Q: The target is NolR, a bacterial nodulation repressor: MYEITPEQNEFAEAAANFLSAMANPKRLLILSSLMETEMPVGALAMRVGLSQSALSQHLSKLRAQNLVSTRRDAQTIYYSTSSEAVAKVLHTITDIFGEGLPHGRQKTAAETAGLRAAKA

The starting antibody Fv is: VH: EVQLVESGGGLVQPGGSLRLSCAASGFTFSNYNAHWVRQAPGKGLEWVAGITPGDGDTYYADSVKGRFTISADTSKNTAYLQMNSLRAEDTAVYYCARTLPLMPVSLDYWGQGTLVTVSS VL: DIQMTQSPSSLSASVGDRVTITCRASQFINKFRLAWYQQKPGKAPKLLIYGASLLQSGVPSRFSGSGSGTDFTLTISSLQPEDFATYYCQQTDNGIFTFGQGTKVEIK

A model of the two together, with the target as the first chain:
Amino acid sequence: MYEITPEQNEFAEAAANFLSAMANPKRLLILSSLMETEMPVGALAMRVGLSQSALSQHLSKLRAQNLVSTRRDAQTIYYSTSSEAVAKVLHTITDIFGEGLPHGRQKTAAETAGLRAAKA
Amino acid sequence: EVQLVESGGGLVQPGGSLRLSCAASGFTFSNYNAHWVRQAPGKGLEWVAGITPGDGDTYYADSVKGRFTISADTSKNTAYLQMNSLRAEDTAVYYCARTLPLMPVSLDYWGQGTLVTVSS
Amino acid sequence: DIQMTQSPSSLSASVGDRVTITCRASQFINKFRLAWYQQKPGKAPKLLIYGASLLQSGVPSRFSGSGSGTDFTLTISSLQPEDFATYYCQQTDNGIFTFGQGTKVEIK
Repeated sequence: MYEITPEQNEFAEAAANFLSAMANPKRLLILSSLMETEMPVGALAMRVGLSQSALSQHLSKLRAQNLVSTRRDAQTIYYSTSSEAVAKVLHTITDIFGEGLPHGRQKTAAETAGLRAAKA
Repeated sequence: EVQLVESGGGLVQPGGSLRLSCAASGFTFSNYNAHWVRQAPGKGLEWVAGITPGDGDTYYADSVKGRFTISADTSKNTAYLQMNSLRAEDTAVYYCARTLPLMPVSLDYWGQGTLVTVSS
Repeated sequence: DIQMTQSPSSLSASVGDRVTITCRASQFINKFRLAWYQQKPGKAPKLLIYGASLLQSGVPSRFSGSGSGTDFTLTISSLQPEDFATYYCQQTDNGIFTFGQGTKVEIK
């Protein structure tokens, strides 16, 4: 008989904390933006469509899981990410949702006739 | 399965026009950025143009600005490259490729290409 | 415009050799904007490495990438017959893509 080990439980907890930090539409867009370049808070807020106070709350959750870092240049604070785990998850998630999952926009009759029905 | 199939290549005289098509299947086309990359015979890869999902922003290499137009028809899951004022140096295999919506930094899938020859 | 310079332009190697190809950006780039591609004659390019070091699904583990800033490296730990091809690095900046000139790996 096989039972879940303490090591498996610890791994599952760490993975759940990581995924929970990412499980938000705005935090996904923040991380995606920071994959392209580091950004000051004001620019990042405009890019993802948030007030600076709302962005600060999201950034705090990402910092708590070490998914973003900061650096200071004079009075400007820049956010960045160096997490390879985030890059892998963003890459993988797009593969999963890009292969015909029924969400997002309404399809036209022409698009329905042309779509493949295969799932990943 | 994911497919990108280019068509519309052929022989054309300098100063002429040609329209390339890239038919997409096996994924939700409007969620991905589409790109054209060309390769002159015996030469390296040169990015030509890109378009964000749907009828979003367009981007062009300096070598083709003002002569080429990228577009997309989401009802047909197809991207297009309208090529005007063609020159001998536009002779190349033209590839269609895509990037992922949350990781738009690499071309994860490529078509097989279509040959354009610009010659007297 | 960011320029990408590959070194060497070509190399000859034997099966089993360790092969190293370098790519230098003309200015600092975030490593997640760096990718490597393999192209065999008459075929479309194929993505090998994304984010400078992350292996694309289905790519053998003998391929690896490293680097940051301006200097990036693709390594093939033990060259196989199917690895004789041309390799390209690529960066992107705000939707605009730039490739290196390519490195041809030939059989010795």

Where do they meet?

A: The antibody sits on a mostly helical surface, including target Ser32, Met35, Glu36 and the stretch from Ser82 to Gly98. Numbering is sequential along each chain. Every structure and binding outcome here comes from computation, not from experiment.

Q: What does light-chain Tyr50→Asn do?

A: This framework tyrosine rests against target His91. The change is predicted to be damaging. No reliable pose emerges, but asparagine may be too small to replace the ring's packing.

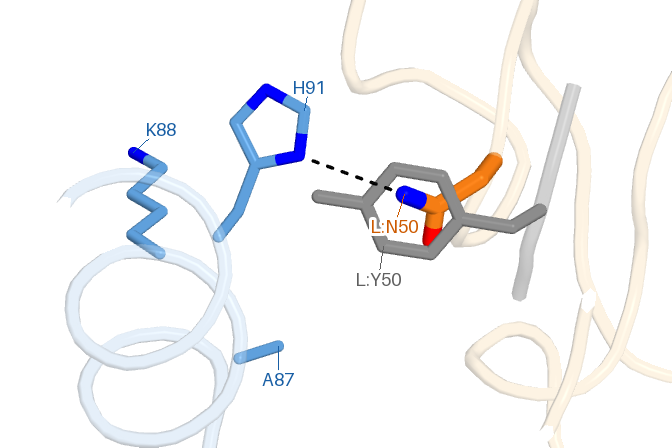
Light-chain Tyr50→Asn, with the old side chain gray, the new one orange, and target Ala87, Lys88 and His91 blue. The close-ups each come from a single predicted structure, whose polar contacts are dashed; the text counts only contacts that most of the models share.

Q: What about heavy-chain Pro101→Val?

A: This CDR-H3 proline lies against target Thr94. The variant is predicted to bind worse than the start. Its placement is uncertain, so contacts cannot explain why.

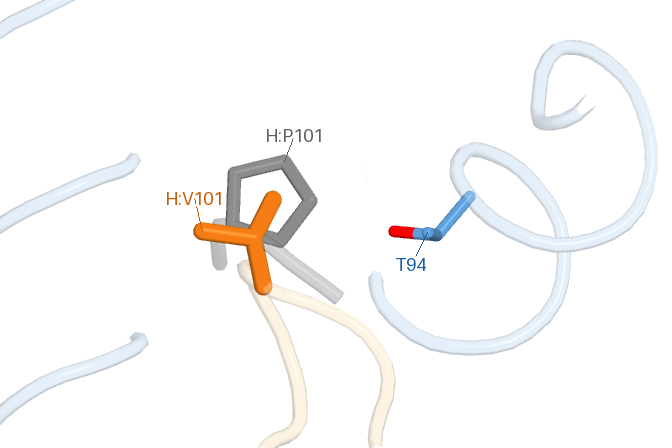
Heavy-chain Pro101→Val beside target Thr94.

Q: And light-chain Tyr50→Asp?

A: It replaces the ring beside target His91, and predicted binding is much weaker. The pose is unsettled, though partly burying a charge could add to the cost of lost packing.

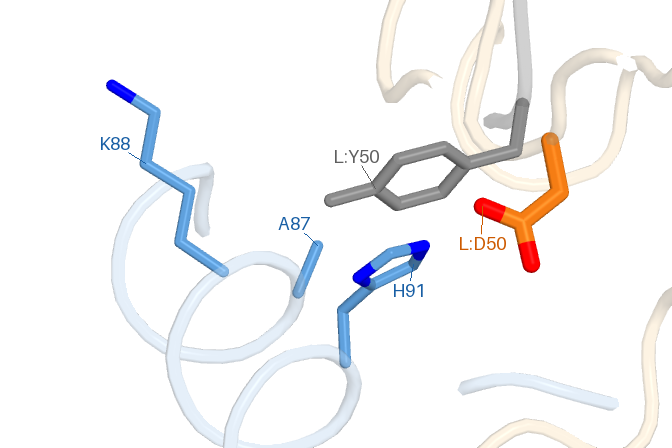
Light-chain Tyr50→Asp near target Ala87, Lys88 and His91.

Q: How does light-chain Phe32→Leu fare?

A: This CDR-L1 phenylalanine touches target Met35, Ser82 and Ala87. The change is predicted to be highly advantageous, making this variant the current lead. Leucine meets target Met35, Ser82, Ser83 and Glu84 in a shifted pose. Light-chain Asn30 and Arg33 gain hydrogen bonds to the backbones of target Thr81 and Leu34, respectively, though some packing elsewhere is lost. A smaller hydrophobic side chain probably lets the loop settle closer.

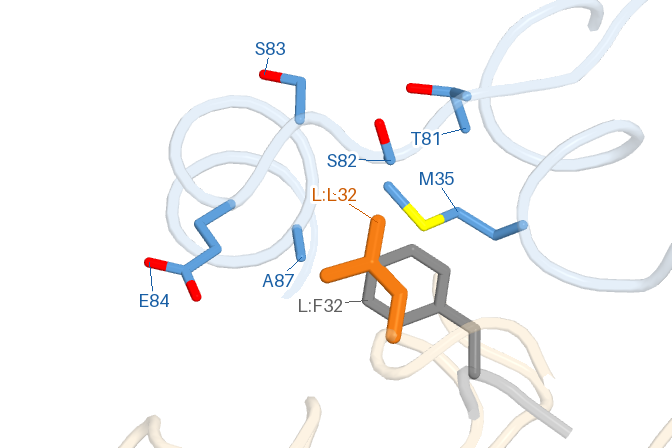
Light-chain Phe32→Leu among target Met35, Thr81 to Glu84, and Ala87.

Q: What happens with light-chain Ser53→Gly?

A: This CDR-L2 serine hydrogen-bonds to target Glu84. The change is predicted to be tolerated, with about the same binding, and is not carried forward. Glycine makes no lasting contact, suggesting that the bond contributes little.

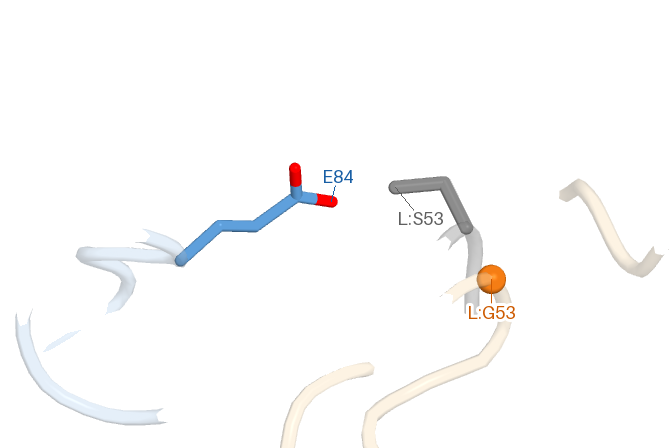
Light-chain Ser53→Gly beside target Glu84.

Q: What about heavy-chain Met103→Val with light-chain Asn94→Ala?

A: The methionine touches target Met35, Ala87, Leu90 and His91. The CDR-L3 asparagine rests on target Thr37 and shares a backbone hydrogen bond with Glu36. Predicted binding is stronger, and both changes join the current lead. Valine keeps only target Leu90 and His91, while alanine retains both of asparagine's contacts. Light-chain Arg33 loses its bond to target Leu34. Compact side chains seem sufficient, but the contacts do not explain the gain, and neither change can be credited alone.

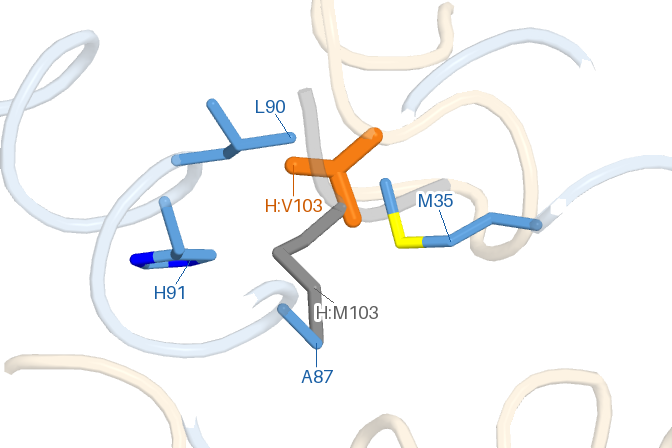
Heavy-chain Met103→Val near target Met35, Ala87, Leu90 and His91.

Q: And light-chain Asn30→Leu together with Leu54→Phe?

A: The asparagine bonds to the backbone of target Thr81, and the leucine leans on target Lys88. This variant is predicted to bind far worse than the current lead. The new leucine touches target Ser82, and the phenylalanine meets Glu84 and Lys88. As the pose moves, light-chain Lys31 loses its salt bridge to target Glu84, and light-chain Arg33 its packing on target Met35 and Glu36. Either the missing hydrogen bond or the bulkier ring could be responsible.

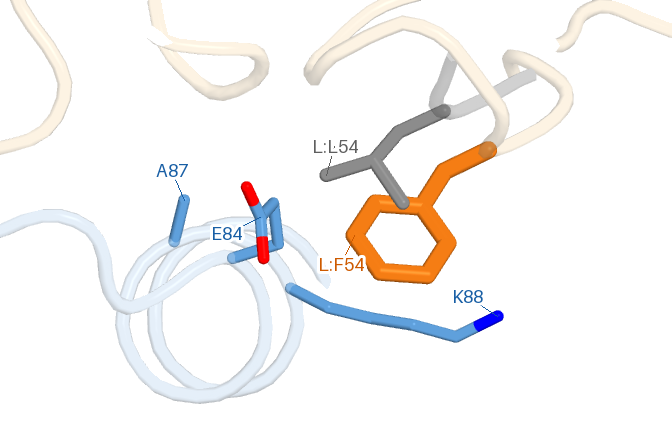
Light-chain Leu54→Phe near target Glu84, Ala87 and Lys88.

Q: What does light-chain Arg33→Lys do?

A: The arginine lies across target Met35 and Glu36, hydrogen-bonding to the Met35 backbone. The change is predicted to be severely damaging. Lysine bonds to the backbone of target Glu36 but lacks the packing. The antibody shifts, separating light-chain Leu32 from target Met35, and light-chain Asp93 and Ala94 from target Thr37. Arginine's broad, flat end group apparently offers something that charge alone does not.

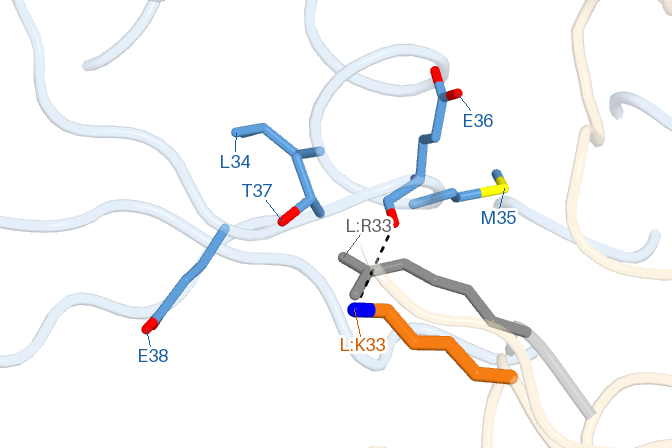
Light-chain Arg33→Lys alongside target Leu34 to Glu38.

Q: Suppose heavy-chain His35→Ile and Gly50→Ile come with light-chain Lys31→Tyr and Tyr50→His?

A: Neither heavy-chain residue consistently touches the target. The lysine forms a salt bridge with target Glu84, and the tyrosine covers target Ala87 and His91. Predicted binding is far weaker, with no dependable pose. Losing the charge pair or the tyrosine's packing may matter, but the four effects cannot be separated.

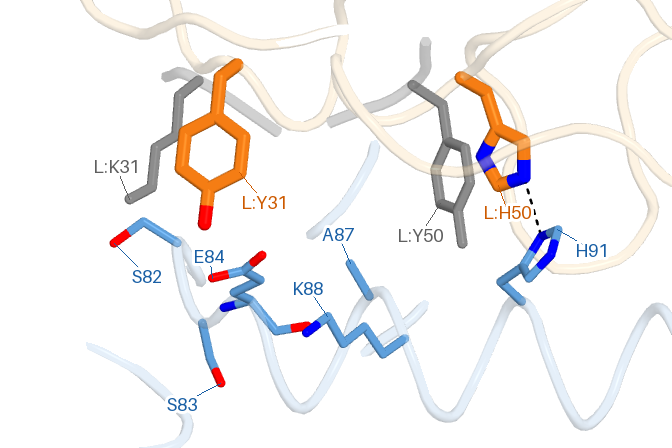
Light-chain Tyr50→His and Lys31→Tyr near target Glu84, Ala87 and His91.

Q: How about heavy-chain Pro104→Leu?

A: This CDR-H3 proline sits against target Glu36. The variant is predicted to bind much worse. Leucine still reaches that glutamate, but the pose changes and light-chain contacts with target Met35 and Thr37 are lost. Proline may hold the loop in a shape that lets the neighbouring light chain seat well.

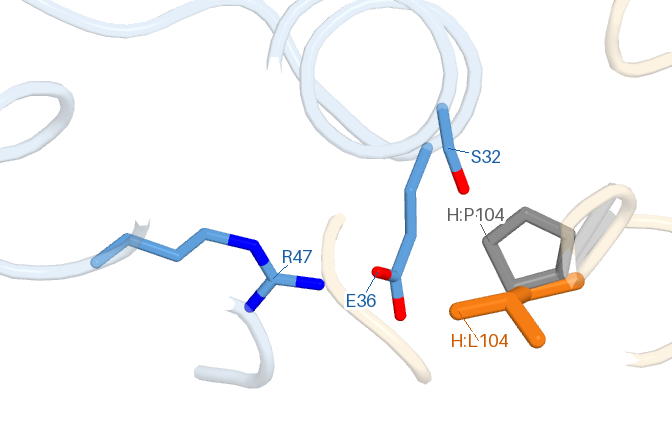
Heavy-chain Pro104→Leu near target Ser32, Glu36 and Arg47.

Q: And light-chain Leu32→Ser?

A: In the current lead, this leucine nestles among target Met35, Thr81 to Glu84, and Ala87. The change is predicted to be very damaging, and no trustworthy pose results. Serine is probably too small and polar for a hollow that suits leucine better than the larger phenylalanine.

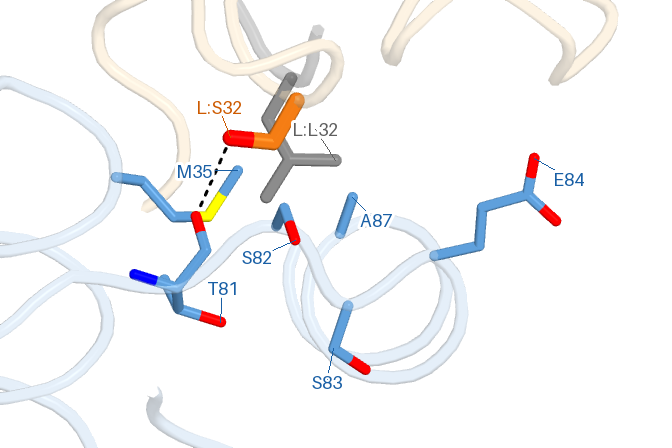
Light-chain Leu32→Ser among target Met35, Thr81 to Glu84, and Ala87.

Q: What comes of heavy-chain Asn33→Thr with light-chain Tyr50→Ile?

A: The asparagine has no regular target contact, while the tyrosine touches target Ala87 and His91. Predicted binding is weaker. Threonine also stays clear, and isoleucine keeps only target His91. In the altered pose, heavy-chain Leu100 leaves target His91 and light-chain Leu32 leaves target Met35. Losing tyrosine's reach would fit the earlier variants, although the heavy-chain change may contribute.

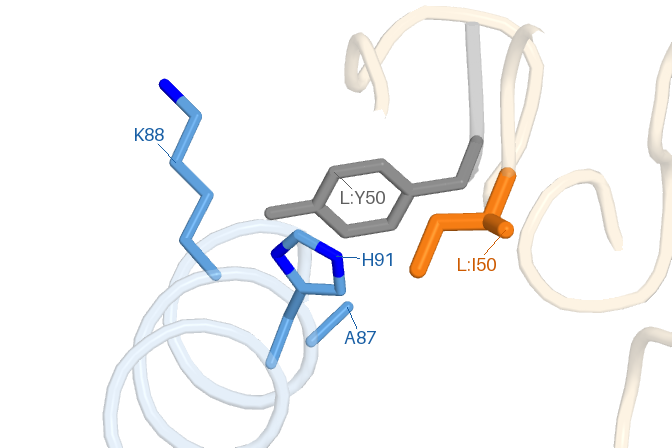
Light-chain Tyr50→Ile near target Ala87, Lys88 and His91.

Q: What about heavy-chain Gly50→Ala, Asp55→Ser and Val105→Tyr, plus light-chain Tyr50→Val?

A: The glycine and aspartate make no stable target contact. Heavy-chain Val105 rests on target Met35, and light-chain Tyr50 on target Ala87 and His91. The combination is predicted to be strongly damaging, and its pose is unresolved. Crowding near target Met35 and reduced packing near His91 are both plausible, but neither is isolated.

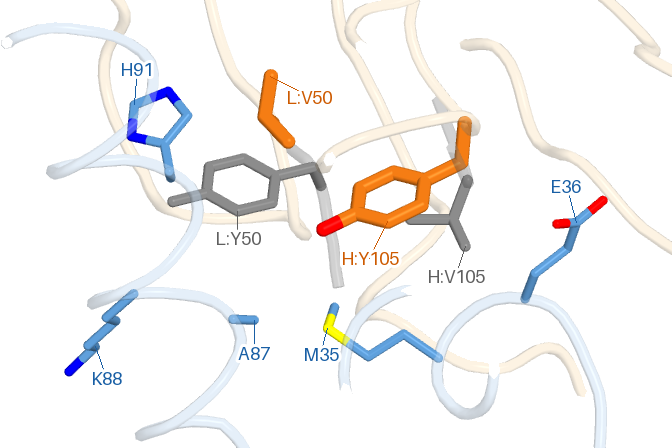
Light-chain Tyr50→Val and heavy-chain Val105→Tyr near target Met35, Glu36, Ala87 and His91.

Q: And heavy-chain Tyr32→Lys and Leu102→Thr, with light-chain Gly95→Tyr and Ile96→Leu?

A: The tyrosine grazes target Gly98, and the isoleucine grazes target Lys119. The leucine touches target Leu90, and its backbone bonds to Ser32. The glycine's backbone bonds to target Glu36. This variant is predicted to bind far worse. Without a reliable pose, lost hydrophobic packing or a distorted CDR-L3 are only possibilities.

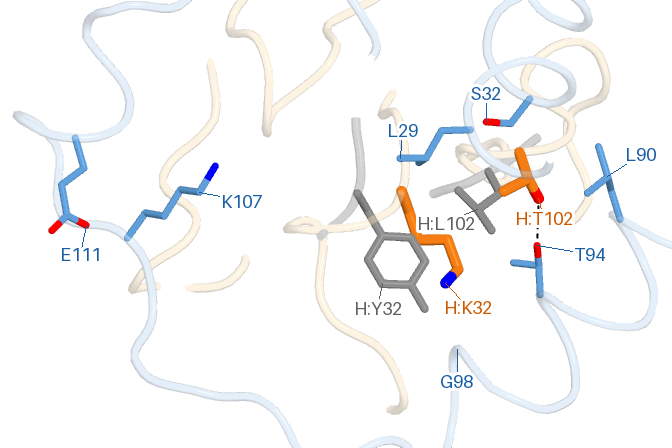
Heavy-chain Leu102→Thr and Tyr32→Lys near target Ser32, Leu90, Thr94 and Gly98.

Q: How do heavy-chain Pro53→Thr, Asp57→Thr, Leu100→Pro and Pro101→Ile fare together?

A: Heavy-chain Pro53 has no persistent contact, and the aspartate forms a salt bridge with target Arg116. The leucine lies on target His91 and Thr94, while heavy-chain Pro101 brushes target Ser32 and Thr94. The set is predicted to be advantageous and becomes the current lead.

Neither threonine holds a target contact. The new proline keeps target Thr94, and isoleucine just reaches Ser32. The pose shifts, so heavy-chain Thr28 gains a backbone hydrogen bond with target Gly98 and heavy-chain Tyr32 settles on target Thr94 and Gly98, while heavy-chain Leu102 loses its bond to target Ser32. A reshaped CDR-H3 may bring CDR-H1 closer, but no single change can take the credit.

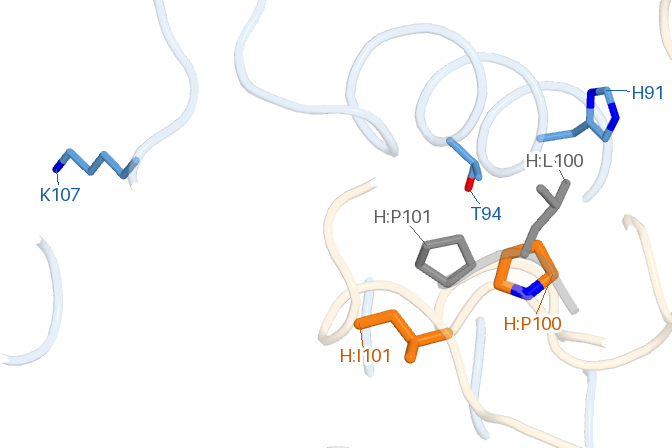
Heavy-chain Leu100→Pro and Pro101→Ile near target His91, Thr94 and Lys107.

Q: Which design comes out best overall?

A: That last variant, which is predicted to bind far better than the start. It carries light-chain Phe32→Leu and Asn94→Ala, with heavy-chain Pro53→Thr, Asp57→Thr, Leu100→Pro, Pro101→Ile and Met103→Val.

Its sequence is: VH: EVQLVESGGGLVQPGGSLRLSCAASGFTFSNYNAHWVRQAPGKGLEWVAGITTGDGTTYYADSVKGRFTISADTSKNTAYLQMNSLRAEDTAVYYCARTPILVPVSLDYWGQGTLVTVSS VL: DIQMTQSPSSLSASVGDRVTITCRASQFINKLRLAWYQQKPGKAPKLLIYGASLLQSGVPSRFSGSGSGTDFTLTISSLQPEDFATYYCQQTDAGIFTFGQGTKVEIK

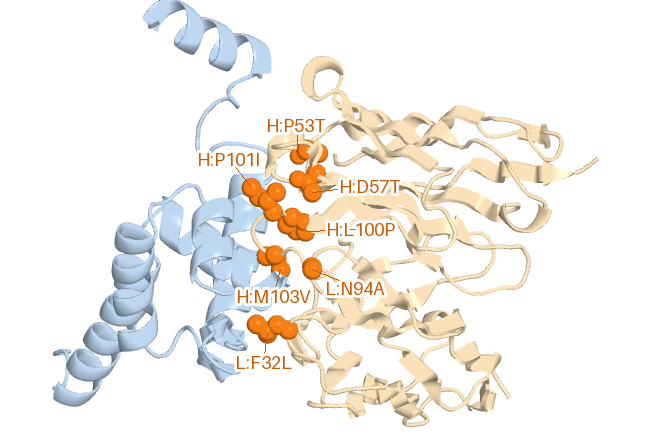
The final complex, with the target pale blue, the antibody pale orange, and side chains that differ from the start as orange spheres.

Q: So what does this target want from a binder?

A: The predictions favor a medium-sized hydrophobic residue at light-chain position 32, against target Thr81 to Glu84, with leucine ahead of phenylalanine and serine. They favor light-chain Arg33 along target Met35 to Thr37, and light-chain Tyr50 over target Ala87 and His91. Light-chain Asn30 and Lys31 supply a hydrogen bond and a salt bridge that look useful, though that evidence comes from combined changes.

On the heavy chain, the predictions favor Pro104 by target Glu36, and nonpolar residues at positions 100, 102, 103 and 105 against target Met35, Leu90, His91 and Thr94, with CDR-H1 reaching target Gly98.

They disfavor smaller residues at light-chain position 50, especially aspartate, as well as lysine at light-chain position 33 and leucine at heavy-chain position 104. Even a change that keeps its charge or its local contact can weaken predicted binding, apparently by moving the rest of the interface.